Mutations in an antibody Fv against a DUF504 protein

The target is a DUF504 domain-containing protein from Thermoprotei: MRKGEIWNLINRIIWSDDKQSYFVIIVDRLEQSRERLISGNEIRKVHSNGLIELIDGGLIPIHRVIEIRYKDKILFTRKKSL

The starting Fv, with each chain numbered sequentially: VH: EVQLQQSGPELVQPGASVKISCKTSGYTFTNYSIHWVKQSHGKSLEWIGGIKPSDGETSYKQSFKDKATLTVDKSSSTAYMELNSLTSEDSAVYYCATFPGKYWGQGTLVTVSA VL: DILLTQSPAILSVSPGERVSFSCRASQSVLYDIHWFQQRINGSPRLLIEYADLLHSGIPSRFSGSGSGTDFTLTINSVESEDIADYYCQQFWSNSATFGSGTKLEIK

The predicted pose of the binder on its target:
Amino acid sequence: MRKGEIWNLINRIIWSDDKQSYFVIIVDRLEQSRERLISGNEIRKVHSNGLIELIDGGLIPIHRVIEIRYKDKILFTRKKSL
Amino acid sequence: EVQLQQSGPELVQPGASVKISCKTSGYTFTNYSIHWVKQSHGKSLEWIGGIKPSDGETSYKQSFKDKATLTVDKSSSTAYMELNSLTSEDSAVYYCATFPGKYWGQGTLVTVSA
Amino acid sequence: DILLTQSPAILSVSPGERVSFSCRASQSVLYDIHWFQQRINGSPRLLIEYADLLHSGIPSRFSGSGSGTDFTLTINSVESEDIADYYCQQFWSNSATFGSGTKLEIK
Repeated sequence: MRKGEIWNLINRIIWSDDKQSYFVIIVDRLEQSRERLISGNEIRKVHSNGLIELIDGGLIPIHRVIEIRYKDKILFTRKKSL
Repeated sequence: EVQLQQSGPELVQPGASVKISCKTSGYTFTNYSIHWVKQSHGKSLEWIGGIKPSDGETSYKQSFKDKATLTVDKSSSTAYMELNSLTSEDSAVYYCATFPGKYWGQGTLVTVSA
Repeated sequence: DILLTQSPAILSVSPGERVSFSCRASQSVLYDIHWFQQRINGSPRLLIEYADLLHSGIPSRFSGSGSGTDFTLTINSVESEDIADYYCQQFWSNSATFGSGTKLEIK
């Protein structure tokens, strides 16, 4: 199950000294499969119920995460390469 | 420029407690967690724990949960580690660092002697 | 806890030689291995992040590789300033550990 990998990486961002170099890509279902890019600086914490809390108070279910990057390195992805 | 400035060396007796400070500057204190690392003479680095200054959340290595207490003072941008019930096994250099390790303090020598 | 095993304990090489440091994790940490240099009387210095990303300001003779459980730090052409202890570190499950370290000596 890849939920544990996403959990570990989000917590890694939260505790990191280089949050601005992380990017989390989610699917925004309200905007018809649009991808939304979240900087690591926007993440406040991840809750035990599987919600990512942003600095502005927004809540994002962890299952919406499709990719996590550190700089140019892909640490996690559900995307298929062409 | 980011700096982590630690308090000076401590010479203490067994059974006493010591509180080490780590004053930060050059960044917004609540943006990065502060972690503490032990290094006994001639030995490896050992992670003790970390604290998020924004909300005070802590994480400890299991073996240090009863030995170390991590706190912060936001008004002075300073992190603290208190070590209790000191024994000779606690003699070491202790570092504060941002994590995973971009910035480190200069280290604080703690010597526990009879 | 995740155990990191570094081998060998001591590497002794001549200037200009290629040297490799080994770090093995007791369970998969994906890419979550970071490498540090510590010179005598100095604080640790970050070299490599996430197994293979060279940290800003670190000489290009340093490189890293690996994923999962087996990781390697390489110095392509050793220089005298590289005399130091080298540590690997992981923080995979919000519980950091360091390897036991490898001491680099220059003949």

All structures and effects on binding described here come from computation, not experiment.

1. With heavy-chain Ser33→Thr and Pro100→Tyr, the binder is predicted to hold the target less firmly than the starting Fv, which remains the working design. Thr33 keeps serine's hydrogen bond to the backbone of target Trp15, and Tyr100 bonds to target Arg12, which proline only grazes. However, heavy-chain Phe99 loses its backbone bond to target Asp17, and heavy-chain His35 leaves Trp15. These losses may outweigh the new bond.

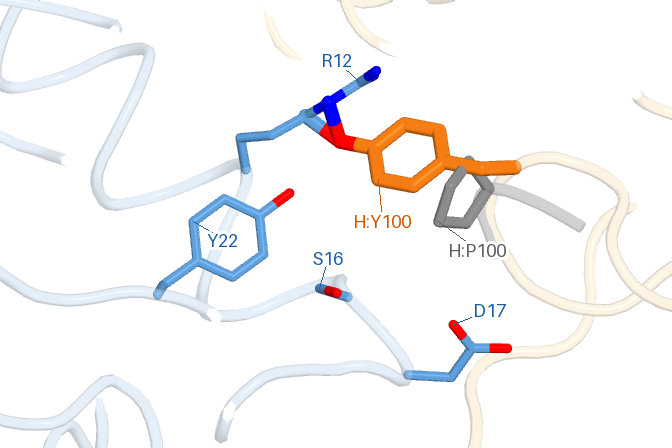
Heavy-chain Pro100→Tyr, with the old side chain gray, the new one orange, and target Arg12, Ser16, Asp17 and Tyr22 blue. Here and below, any dashes link polar atoms that lie close in one sampled model; the text follows the consensus of the predictions, so the two can differ.

2. In the modelled complex, the variant with heavy-chain Pro100→Met and light-chain Asn94→Leu binds far less favorably than the working design. Met100 settles against target Ser16 and Asp17, but Leu94 gives up asparagine's contact with target Asn11. The backbone bond from heavy-chain Phe99 to Asp17 disappears again, suggesting that the rigid proline helps shape this loop.

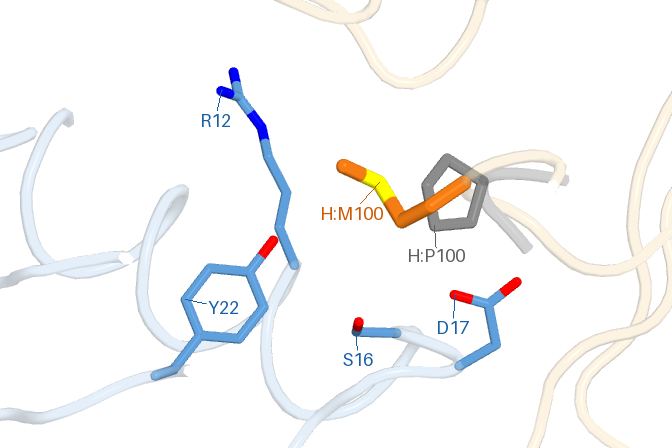
Heavy-chain Pro100→Met beside target Arg12, Ser16, Asp17 and Tyr22.

3. Between the working design and the variant with heavy-chain Glu57→Asn and light-chain Tyr50→Phe, neither is predicted to bind appreciably better. Asn57 largely withdraws from target Trp15. Phe50 loses the hydrogen bond to target Tyr22, but still lies against Tyr22, Tyr70, Lys73 and Leu75 and adds Arg12. The ring thus seems more important than its hydroxyl. Neither mutation is kept.

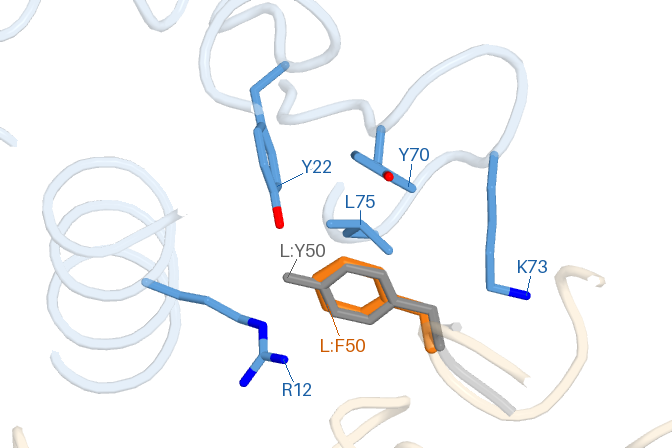
Light-chain Tyr50→Phe among target Arg12, Tyr22, Tyr70, Lys73 and Leu75.

4. For heavy-chain Phe99→Leu with light-chain Glu49→Ile, the prediction is an improvement, and both enter the working design. Leu99 preserves the backbone bond to target Asp17. Ile49, in the framework, stays against target Tyr70 but surrenders glutamate's hydrogen bond to it and a salt bridge to target Lys71. Elsewhere, the backbones of heavy-chain Gly101 and light-chain Phe91 gain bonds to target Asp17 and Arg12, respectively. A nonpolar neighbor may suit the Tyr70 ring, although either mutation could be responsible.

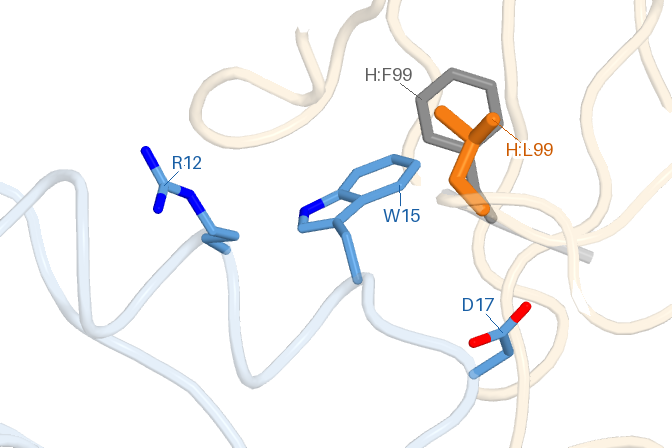
Heavy-chain Phe99→Leu near target Arg12, Trp15 and Asp17.

5. With light-chain Asp32→Phe and Leu53→Ile, the binder is expected to hold the target far less firmly than the new working design. Ile53 meets target Tyr70 and Lys73 just as leucine does. Phe32 touches target Leu9, Arg12 and Leu75 but cannot replace aspartate's salt bridge to Arg12. Depriving that arginine of its countercharge is the likelier cause.

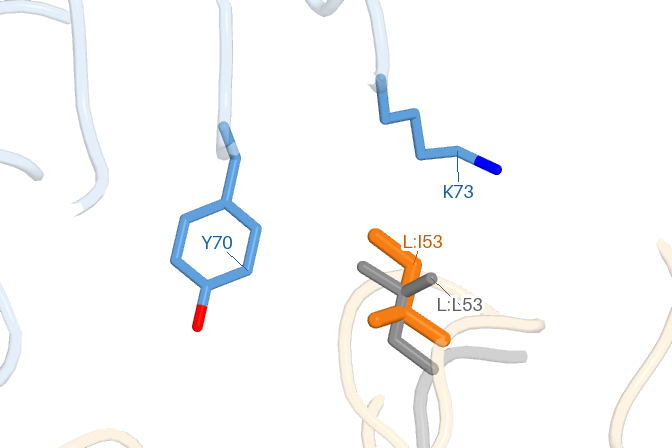
Light-chain Leu53→Ile beside target Tyr70 and Lys73.

6. The variant with heavy-chain Ser33→Ala and light-chain Asp52→Tyr is computed to bind less favorably than the working design. Ala33 still touches target Trp15 but has no hydroxyl to bond to its backbone. Tyr52 rests against target Lys73 where aspartate forms a salt bridge. Each mutation leaves simple packing in place of a polar interaction, apparently a poor exchange overall.

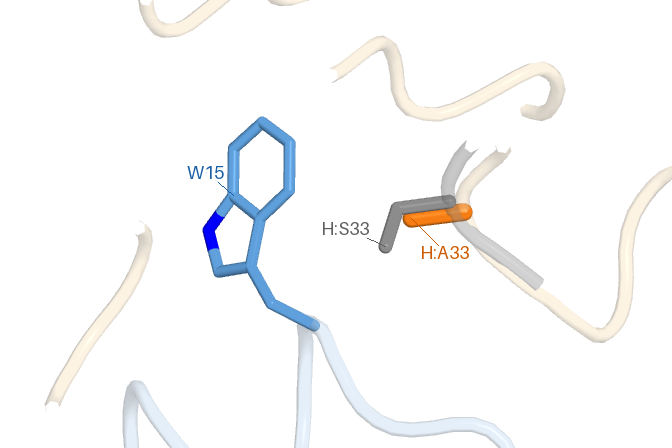
Heavy-chain Ser33→Ala beside target Trp15.

7. Of the working design and the variant with heavy-chain Lys52→Asp and light-chain Tyr50→Phe, the better predicted binder is the working design, by far. Lys52 originally lies against target Trp15, but the variant cannot be placed reliably, so its contacts are unknown. Since Phe50 is tolerated in design 3, suspicion falls on the short, acidic Asp52, although the two backgrounds differ.

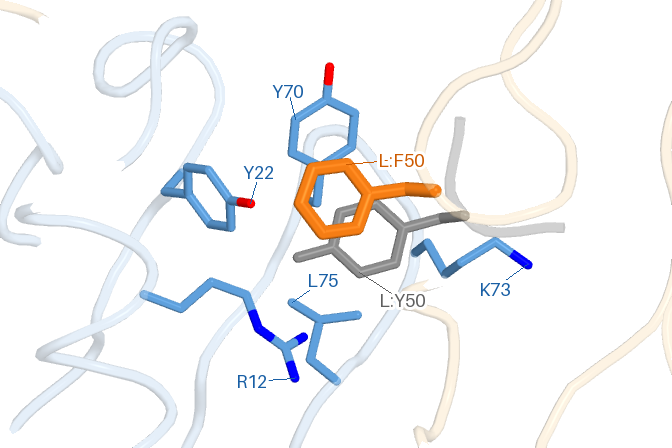
Light-chain Tyr50→Phe, laid onto the working design's pose, with target Arg12, Tyr22, Tyr70, Lys73 and Leu75.

8. For light-chain Tyr50→Gln with Phe91→Asp, the prediction is a large setback. Gln50 retains target Tyr70 and Lys73 but loses Arg12, Tyr22 and Leu75. Asp91 scarcely reaches target Arg12, whereas phenylalanine covers Arg12, Trp15 and Ser16. The smaller polar side chains probably cannot replace the broad ring surfaces, even with a negative charge offered to the arginine.

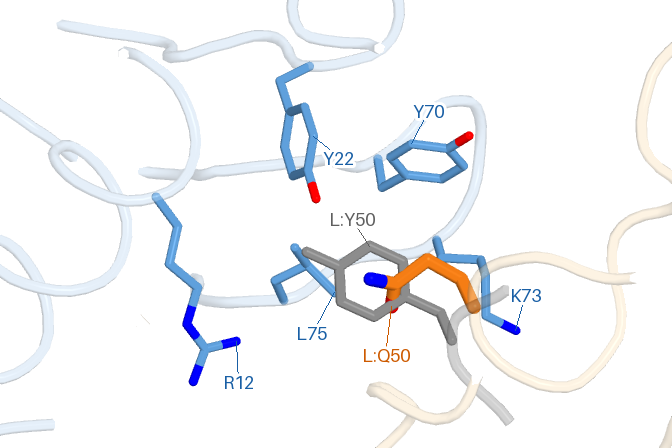
Light-chain Tyr50→Gln with target Arg12, Tyr22, Tyr70, Lys73 and Leu75.

9. With heavy-chain Thr98→Gln and light-chain Tyr31→Arg, the modelled binder holds the target less firmly. Gln98 loses threonine's hydrogen bond to target Asp17 and most of its contact there. Arg31 touches target Lys73, as tyrosine does, but brings two positive charges together. The missing bond and the repulsion may both contribute.

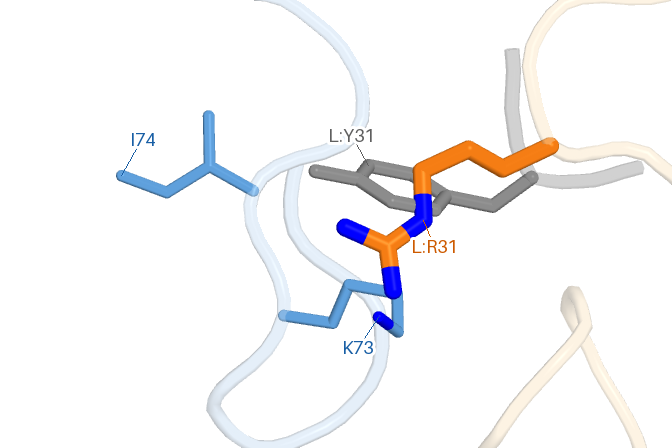
Light-chain Tyr31→Arg near target Lys73 and Ile74.

10. The variant with heavy-chain Ser33→Trp and light-chain Phe91→Glu is predicted to bind far less favorably than the working design. No trustworthy arrangement of the complex emerges, so any explanation is tentative. Both original residues touch target Trp15, and the mutations may crowd it at one position while removing its aromatic partner at the other.

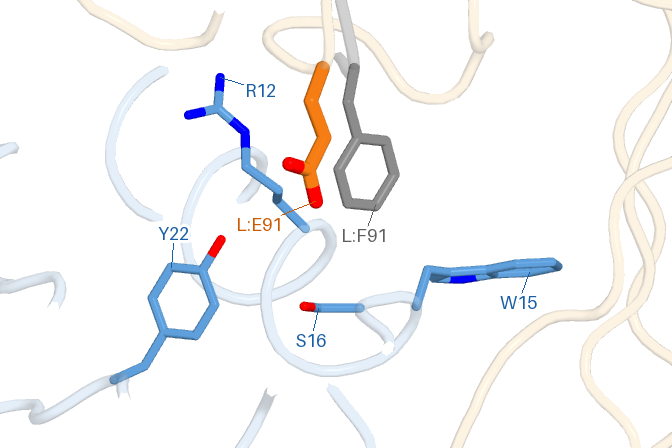
Light-chain Phe91→Glu, laid onto the working design's pose, with target Arg12, Trp15, Ser16 and Tyr22.

11. Between the working design and the variant with light-chain Tyr50→Val and Asn94→Tyr, the computed advantage lies with the working design. Val50 reaches only target Tyr70 and Lys73, abandoning Arg12, Tyr22 and Leu75. Tyr94 meets target Trp7 and Asn11, whereas asparagine in this background touches Trp15. That new packing appears insufficient to offset the ring lost at position 50.

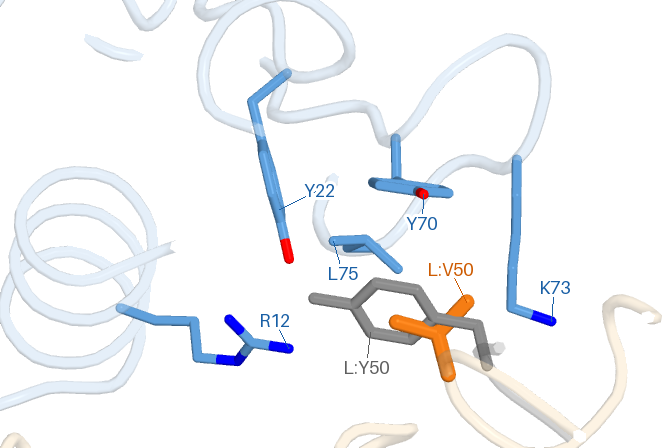
Light-chain Tyr50→Val with target Arg12, Tyr22, Tyr70, Lys73 and Leu75.

12. Heavy-chain Tyr103→Asn with light-chain Phe91→Gln amounts to a predicted setback. Position 103 only brushes target Asp17 with either side chain. Gln91 maintains its backbone bond and packing with target Arg12 but lacks phenylalanine's contacts with Trp15 and Ser16, which makes it the more plausible source of the loss.

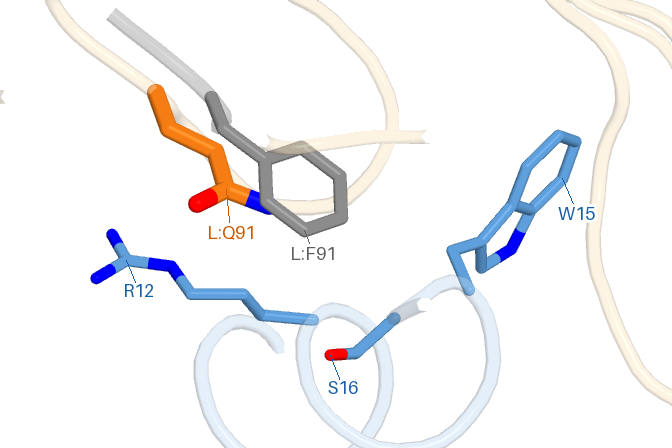
Light-chain Phe91→Gln beside target Arg12, Trp15 and Ser16.

13. With heavy-chain Leu99→Phe and Lys102→Arg, the binder is expected to hold the target less firmly. The restored Phe99 keeps its backbone bond to target Asp17 and touches Trp15, while light-chain Phe91 loses its own Trp15 contact. Arg102 retains lysine's salt bridge to target Asp18 and adds a bond to the Asp17 backbone. Both mutated residues gain contacts, so the cost may lie in disturbing their neighbors.

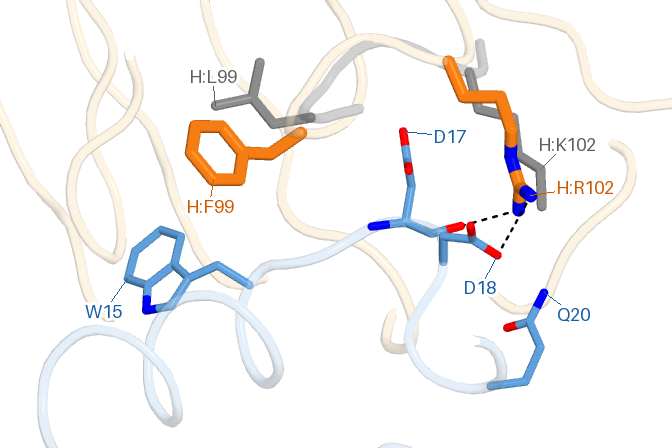
Heavy-chain Leu99→Phe and Lys102→Arg with target Trp15, Asp17, Asp18 and Gln20.

14. In the modelled complex, the variant with heavy-chain Lys102→Arg and light-chain Ser93→Glu binds more favorably than the working design and replaces it. Lysine forms a salt bridge only with target Asp18, while arginine's broad guanidinium group pairs with both Asp17 and Asp18. Glu93 trades serine's hydrogen bonds to target Asn8 and Asn11 for a bond from its backbone to Asn8. The extended charge pairing is a plausible benefit, but Arg102 also appears in design 13, so any advantage may depend on Leu99 or Glu93.

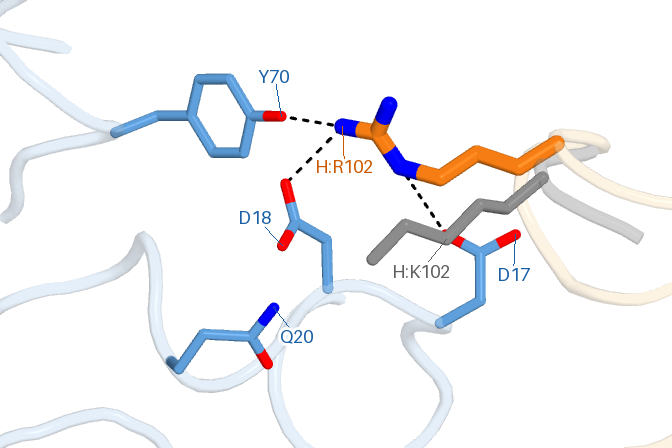
Heavy-chain Lys102→Arg with target Asp17, Asp18, Gln20 and Tyr70.

15. Of the updated working design and the variant with heavy-chain Ser33→Thr and light-chain Asn94→Phe, the working design is predicted to be much the better binder. Thr33 preserves serine's contacts with target Trp15. Phe94 touches target Asn11 and Trp15 but forfeits the hydrogen bond to Asn11, and light-chain Glu93 loses its bond to target Asn8. These polar losses may contribute, though the contacts do not fully explain so large a decline.

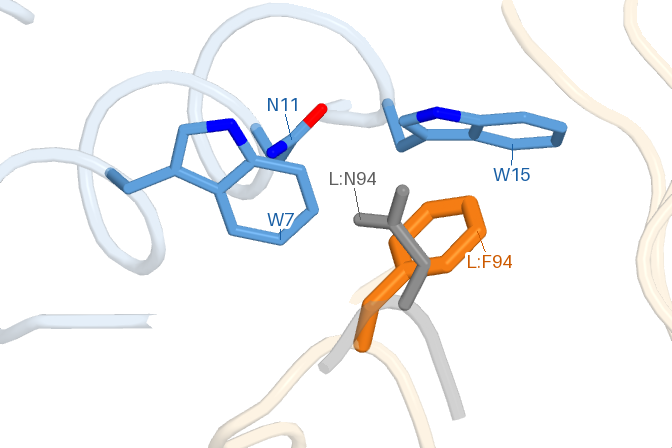
Light-chain Asn94→Phe near target Trp7, Asn11 and Trp15.

Design 14 is the best overall and is predicted to bind far better than the starting Fv, with a confidently modelled interface. It carries heavy-chain Phe99→Leu and Lys102→Arg and light-chain Glu49→Ile and Ser93→Glu.

Its sequence is: VH: EVQLQQSGPELVQPGASVKISCKTSGYTFTNYSIHWVKQSHGKSLEWIGGIKPSDGETSYKQSFKDKATLTVDKSSSTAYMELNSLTSEDSAVYYCATLPGRYWGQGTLVTVSA VL: DILLTQSPAILSVSPGERVSFSCRASQSVLYDIHWFQQRINGSPRLLIIYADLLHSGIPSRFSGSGSGTDFTLTINSVESEDIADYYCQQFWENSATFGSGTKLEIK

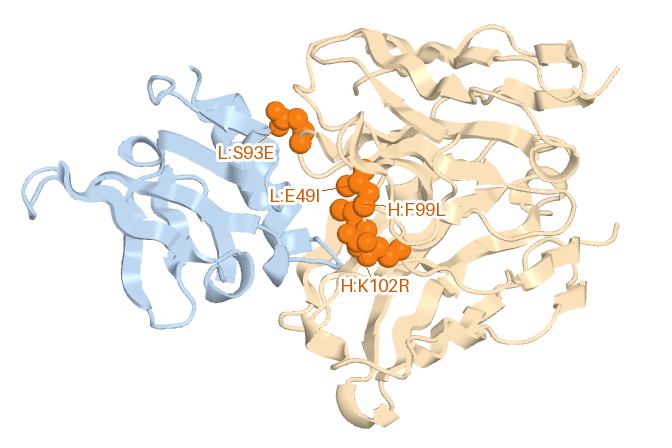
The final complex, with the target pale blue, the binder pale orange, and side chains that differ from the start as orange spheres.

The predictions favor a binder that surrounds target Trp15 and Arg12 and complements the nearby charges, although paired mutations make each positional preference an inference. On the heavy chain, this means a small hydrogen-bonding Ser33 and a long Lys52 at target Trp15. The target's acidic Asp17–Asp18 loop is best met by heavy-chain Thr98, the backbone of Leu99 and a positive residue at 102, arginine in the best design, with Pro100 retained.

On the light chain, the predictions favor aromatic rings at 50, against target Tyr22, Tyr70 and Leu75, and at 91, against target Arg12 and Trp15. Light-chain Asp32 and Asp52 supply countercharges for target Arg12 and Lys73, nonpolar Ile49 suits target Tyr70, and polar Asn94 suits target Asn11. The changes to avoid are replacing those rings with smaller side chains, trading those aspartates for aromatic bulk, placing a positive charge beside target Lys73, and putting large hydrophobic residues at light-chain position 94.